# Shaping a nanobody against a 4Fe-4S dicluster protein

How can a nanobody grip a site made mostly of loops, where prolines, cysteines and aliphatic side chains lie among acidic groups and exposed backbone? Covering the nonpolar atoms is favorable, but polar groups that lose their water need new partners. The target posing this problem is a 4Fe-4S dicluster domain-containing protein from Chloroflexota.

Target: MQKQEEASMTCNDTRGPSITKLAPAKGRLVFDPQSCRTCRVCELVCSIFHEGVASPGLARLNIHFYEFEPENPVSATICHQCEDAPCIAACPADAMTREPDTGAVIILDHLCVGCMECRDACEWGVPKLHPALNIAIKCDLCSSRAGGPVCVEFCPVSGLALRYESEYYGQGRTHE

Starting nanobody: EVQLVESGGGLVQAGGSLRLSCVASGIILSGRALAWYRQPPGNERDWVATIYKDFTKYADSVKGRFTVSRDNAKNTLYLQMNSLEPEDTATYYCWDRRDRIWGQGTLVTVSS

Here is the predicted structure of the unmutated complex.
Amino acid sequence: MQKQEEASMTCNDTRGPSITKLAPAKGRLVFDPQSCRTCRVCELVCSIFHEGVASPGLARLNIHFYEFEPENPVSATICHQCEDAPCIAACPADAMTREPDTGAVIILDHLCVGCMECRDACEWGVPKLHPALNIAIKCDLCSSRAGGPVCVEFCPVSGLALRYESEYYGQGRTHE
Amino acid sequence: EVQLVESGGGLVQAGGSLRLSCVASGIILSGRALAWYRQPPGNERDWVATIYKDFTKYADSVKGRFTVSRDNAKNTLYLQMNSLEPEDTATYYCWDRRDRIWGQGTLVTVSS
């Protein structure tokens, strides 16, 4: 018999997938549509870094242009690295977690079953389905990369249109 | 009392097949994410397969040889294991993600 009497009185059975509470992301991507020139370099470098190919469909952020919306003609679909992370709570396979060093919400592709419950739970619909692998993908702040988010590094108007802001300074302040 | 009870383990020759069952009581398995894990002797517990609705996922080491399935009418999770190898020797556990409950395990020994 599983030793559930003692372990089932706790939700912290260490032999299963971890539910250890991890710190929220130390920062997030911030987009200013007024400064963006819609060149989409951010999409290209993102897909190249993560997938090895330049493809907007595999980019983990997307820039949108609305020709007939003069007040708000540009927007971006970018993960907000939410503190409450409803995408993590919605994952039935425990494939979504936080990277320990950065706190970025990441998807463990070897566990992901491709159900997209995380997209439905996301207020902005950010996670997308990888069409070849049938797993969810989303921005992870390039947490495995020493130089940080490639999209910020290669944006031609970096520091204006697209930047990384640390929540450590984020009591209403922006850090570049 | 909520319980998951595995059965169907045993000794089998390499190349053989076994079907493991995990019967639940005290909970309804329908709609839950369920998984199989295995613990080889002297080693940590490794993930084997997950089922959620009609979605399935397998560890690379078992892909193509193992099939996870569920019978909601019998409240039972299954693992069909084909083409067994000595490296598949382990205690196999079922796992209910929602309530984070393990079964007791069933031993599978694959001989050369």

All structures and outcomes are computed rather than measured, with each effect drawn from a comparison of predicted interfaces. Each step alters the parent sequence, meaning the best design so far. Numbering is sequential along each chain, not by an antibody scheme, and residues belong to the nanobody unless assigned to the target.

## The CDR2 face

Step 1. What does F55→P do in CDR2?

Result: The modelled interface deteriorates sharply. F55 rests against target V113, G114 and C115, whereas the proline variant cannot be placed reliably. Proline probably constrains the loop unfavorably.

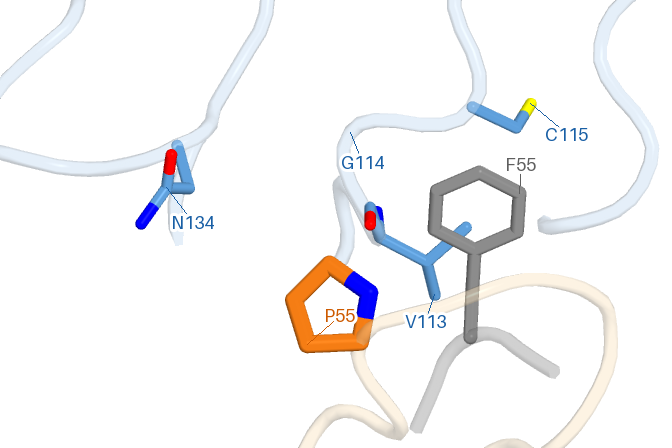
F55→P overlaid on the parent's pose near target V113, G114 and C115, with the old side chain gray, the new one orange and target residues blue. These views use one predicted model apiece and draw its polar contacts as dashes; the text counts only contacts that most of the models share.

Step 2. How do Y52→W, F55→T and K57→M in CDR2 fare alongside I101→H in CDR3?

Result: The variant is predicted to bind far worse and has no dependable pose. In the parent sequence, Y52 hydrogen-bonds to target E117, and K57 to the backbone of target D109 and C112. Losing the hydroxyl and amine may matter, but the four effects cannot be separated.

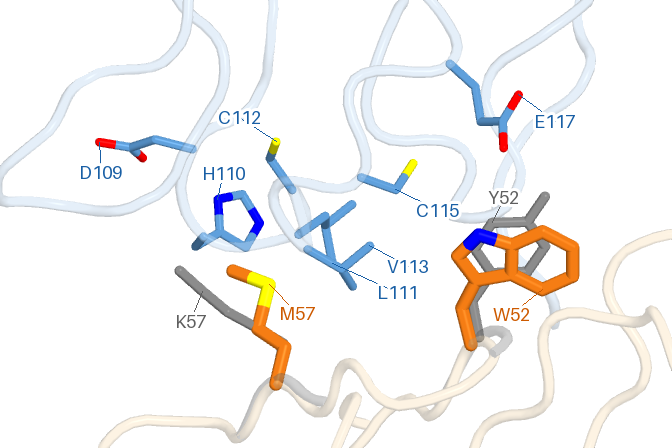
Y52→W and K57→M overlaid on the parent's pose near target D109, H110, C112 and E117.

## Where CDR3 and CDR2 meet the target

Step 3. What follows from R97→Y in CDR3?

Result: This substitution is predicted to strengthen binding greatly and is carried forward. Arginine touches target P92, forms a salt bridge with target D94 and hydrogen-bonds to the backbone of target C91. In a shifted pose, tyrosine instead lies against target P92, A93 and D94, suggesting that a broad ring suits this loop.

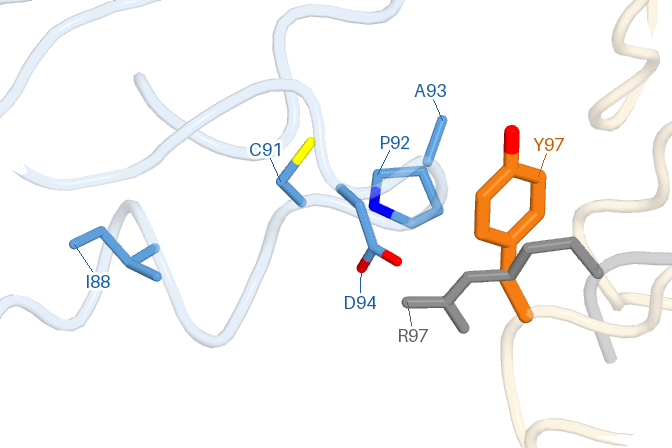
R97→Y beside target C91, P92, A93 and D94.

Step 4. What happens with L34→N in CDR1 and F55→K in CDR2?

Result: The modelled interface improves, and both join the parent sequence. Position 34 has no stable contact before or after, and K55 keeps only target V113 among the ring's partners. As the pose shifts, framework W47 meets target H110 and W102 meets target T14. These contacts may explain the gain, though neither substitution is isolated.

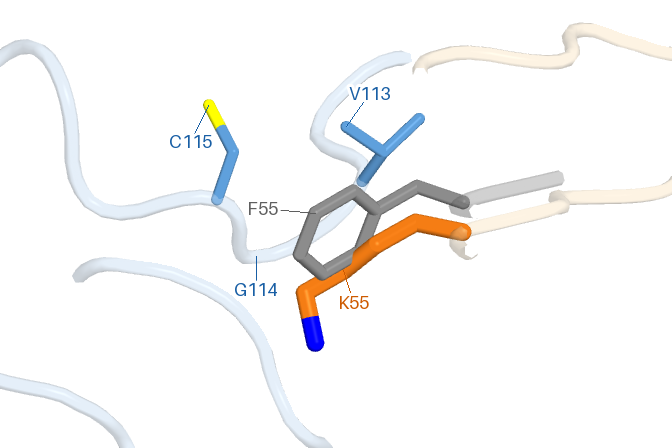
F55→K beside target V113, G114 and C115.

Step 5. How does K57→H in CDR2 combine with Y97→R in CDR3?

Result: The pair underperforms heavily in silico, yielding no trustworthy pose. Histidine may be too short to reach the backbone of target D109 and C112 as lysine does, but the ring covering target P92, A93 and D94 disappears at the same time.

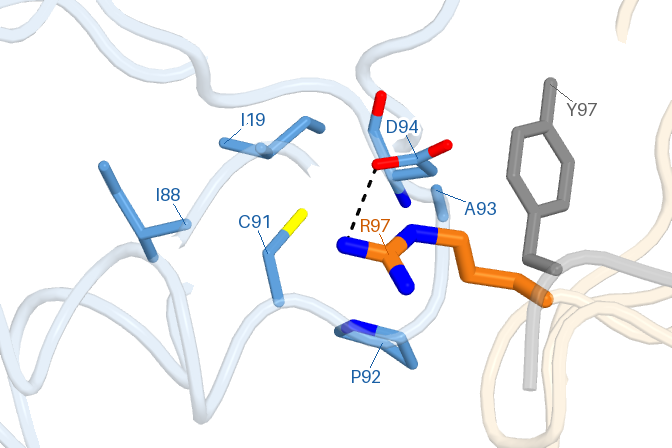
Y97→R near target C91, P92, A93 and D94.

Step 6. What if K55→F accompanies Y97→R?

Result: The variant is predicted to bind much more weakly. Both residues recover their starting contacts, including the salt bridge to target D94. However, the pose moves, Y52 leaves target V113, and W102 loses a backbone hydrogen bond to target T14. The restored contacts seem to come at the expense of the wider fit.

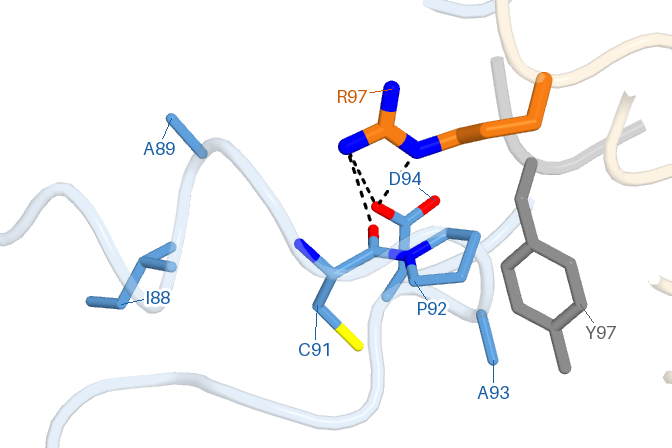
Y97→R beside target I88, C91, P92 and D94.

Step 7. What does Y52→W do alone in CDR2?

Result: It is predicted to weaken binding severely. Tyrosine fits against target P92, V113, C115 and E117, hydrogen-bonding to the glutamate. With tryptophan, no convincing pose emerges, perhaps because the larger ring crowds this spot and lacks the hydroxyl.

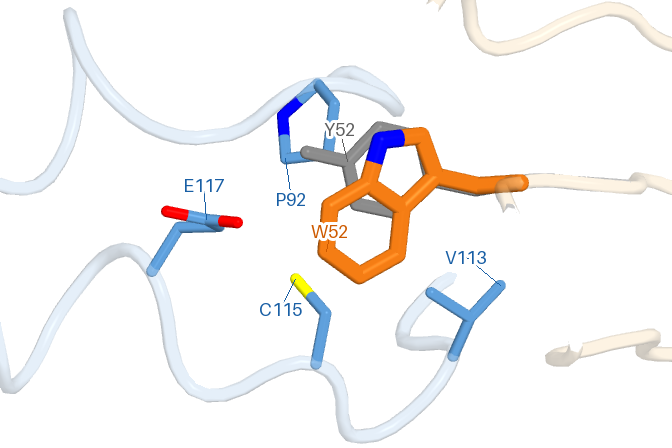
Y52→W overlaid on the parent's pose among target P92, V113, C115 and E117.

## Along CDR3

Step 8. What is the effect of R100→S with I101→V?

Result: The modelled interface deteriorates greatly. R100 spans two target segments, hydrogen-bonding to the backbone of target G16 and P17, touching target I19 and pairing with target D94. I101 only grazes target T14, R15 and G16. Neither replacement keeps a stable contact, and W102 loses target T14 as the pose shifts. Serine's short reach is the likelier cause.

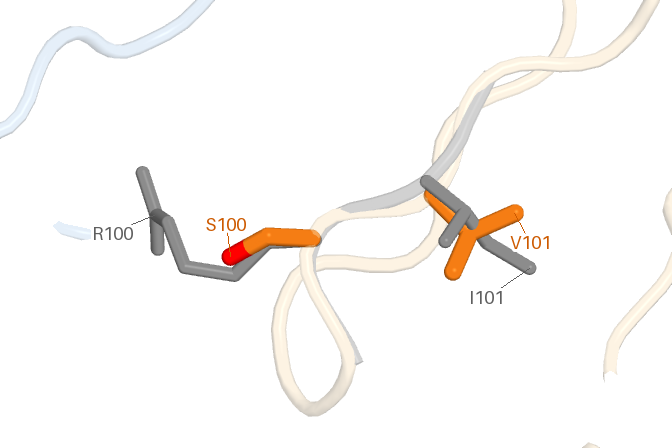
R100→S and I101→V, with the parent overlaid on the new pose and no target residue close enough to draw.

Step 9. How do Y97→H and R100→Y fare together?

Result: This variant is predicted to bind far worse. H97 gains a hydrogen bond to target D94 but loses target P92, while Y100 touches only target D94. The pose shifts, breaking the backbone bond between W102 and target T14. One new hydrogen bond apparently cannot repay these losses.

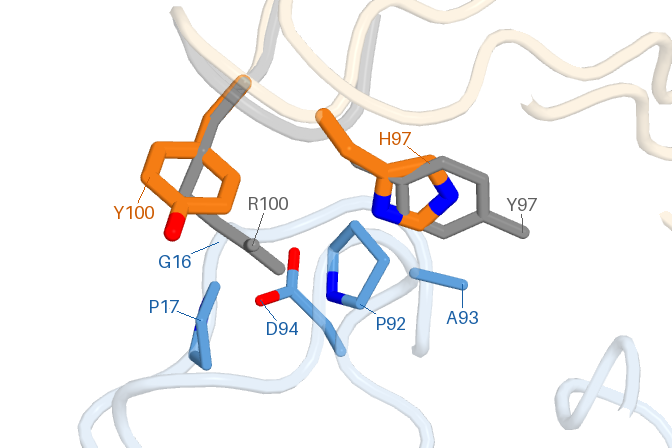
Y97→H and R100→Y near target G16, P17, P92 and D94, with the parent overlaid on the new pose.

Step 10. What comes of D99→E?

Result: Predicted binding is essentially unchanged, so the parent sequence stays. The side chain keeps its charge and grows by one carbon, and neither version steadily engages the target.

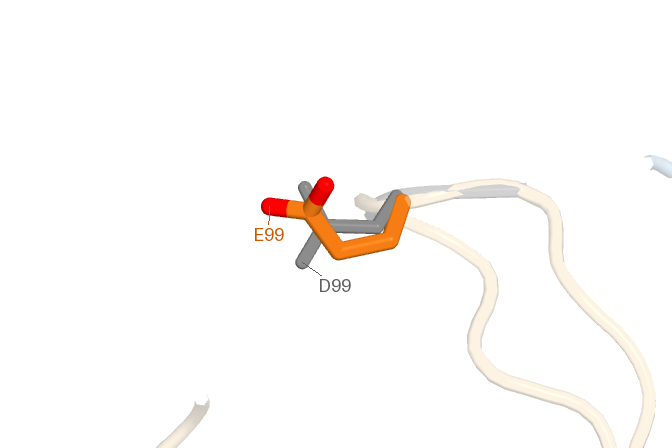
D99→E, with no target residue close enough to draw.

Step 11. What happens when Y52→K in CDR2 joins R100→F?

Result: The pair underperforms by a wide margin in silico, and its pose is uncertain. Lysine could in principle pair with target E117, but lacks the ring that covers target P92, V113 and C115. Phenylalanine cannot reproduce the salt bridge to target D94. Either loss could be responsible.

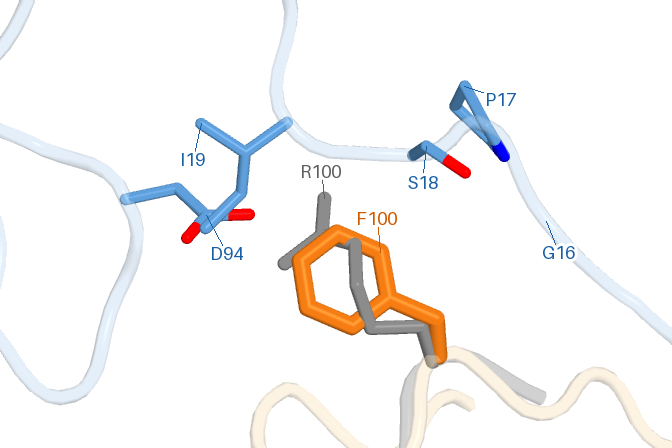
R100→F overlaid on the parent's pose near target G16, P17, I19 and D94.

Step 12. How does R98→K compare?

Result: The modelled interface holds about level, and the parent sequence is retained. Both residues are positively charged, and neither has a lasting target contact.

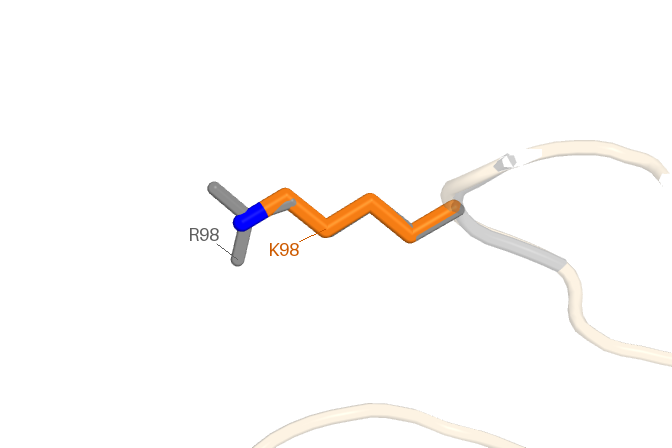
R98→K, with no target residue near enough to show.

## Across the three CDRs

Step 13. What do A33→S in CDR1, Y58→F in CDR2, and R98→K and D99→E in CDR3 do together?

Result: The variant is predicted to bind more tightly and becomes the parent sequence. A33 touches target P92 and A93, while serine stays against the proline and adds a hydrogen bond to its backbone. E99 merely brushes target R15, and positions 58 and 98 still lack stable contacts. The new bond plausibly helps by satisfying a backbone group at the interface.

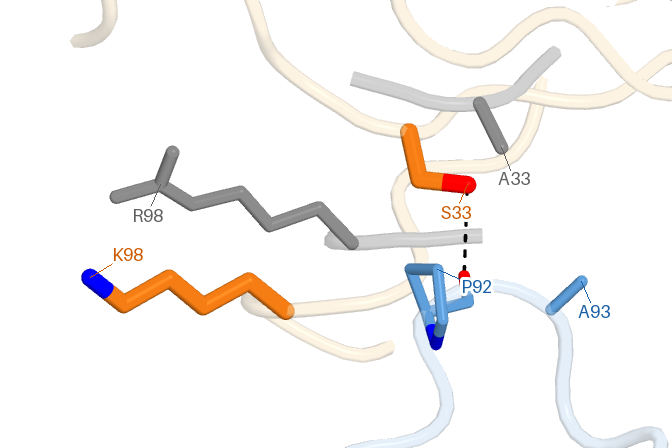
A33→S and R98→K, shown with target P92 and A93.

Step 14. What does F58→Y do in CDR2?

Result: Predicted binding scarcely moves, and F58 stays. Neither ring steadily contacts the target. With steps 10 and 12, this points to S33 as the likeliest source of the preceding gain, although A33→S is never tested alone.

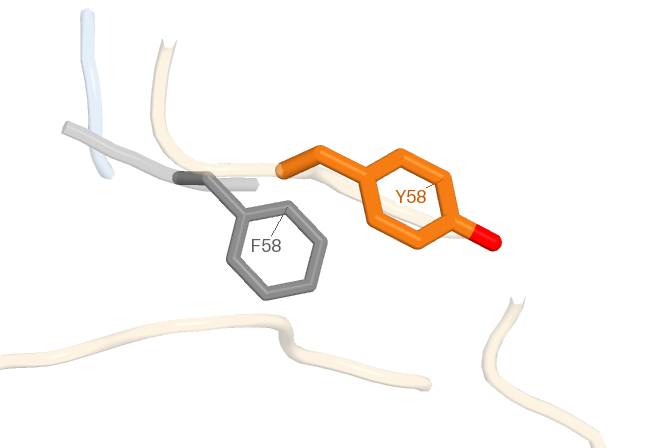
F58→Y, with no target residue close enough to draw.

Step 15. What does R100→Y do alone in CDR3?

Result: The substitution is predicted to weaken binding greatly. Tyrosine keeps the backbone bond with target G16 and hydrogen-bonds to target D94, but loses the salt bridge and the contacts with target P17 and I19. Arginine's charge and reach both appear important, consistent with the serine and phenylalanine variants.

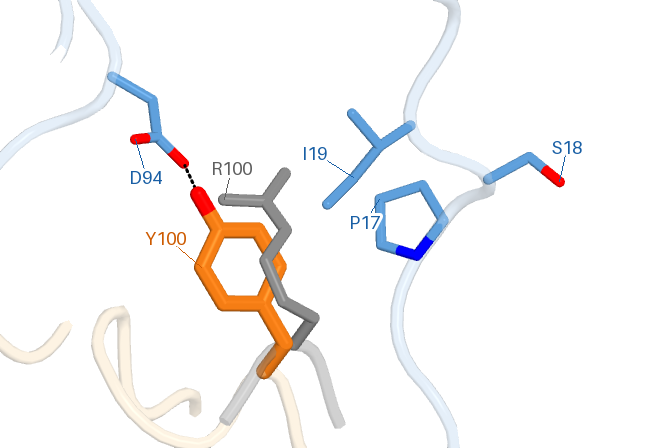
R100→Y beside target P17, S18, I19 and D94.

## The whole interface

The best design comes from step 13 and is predicted to bind far better than the start. It carries A33→S, L34→N, F55→K, Y58→F, R97→Y, R98→K and D99→E.

Final nanobody: EVQLVESGGGLVQAGGSLRLSCVASGIILSGRSNAWYRQPPGNERDWVATIYKDKTKFADSVKGRFTVSRDNAKNTLYLQMNSLEPEDTATYYCWDYKERIWGQGTLVTVSS

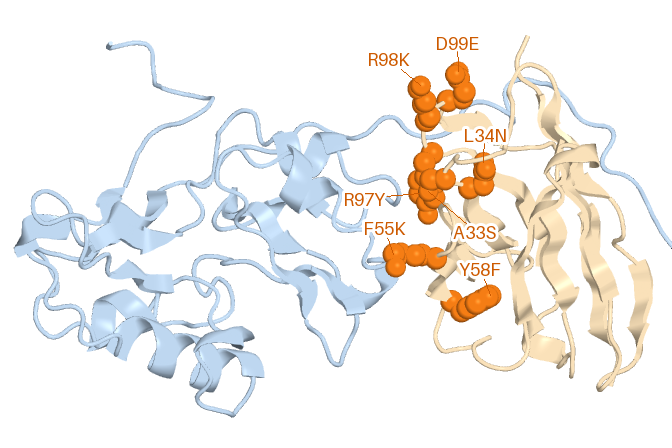
The final complex, with the target pale blue, the nanobody pale orange and side chains that differ from the start as orange spheres.

The predictions favor tyrosine at 97 to cover target P92, A93 and D94, and arginine at 100 to link target D94 with the loop around target P17. They also favor tyrosine at 52, offering a ring to nonpolar neighbors and a hydroxyl to target E117.

Less direct evidence supports a small hydrogen-bond donor at 33 and lysines at 55 and 57. K53 pairs with target E117, while W47, T50, W95 and W102 supply further packing, though none of these is varied.

Conservative substitutions at 58, 98 and 99 appear tolerated. The predictions discourage proline at 55, tryptophan at 52, a return to arginine at 97, and uncharged replacements at 100.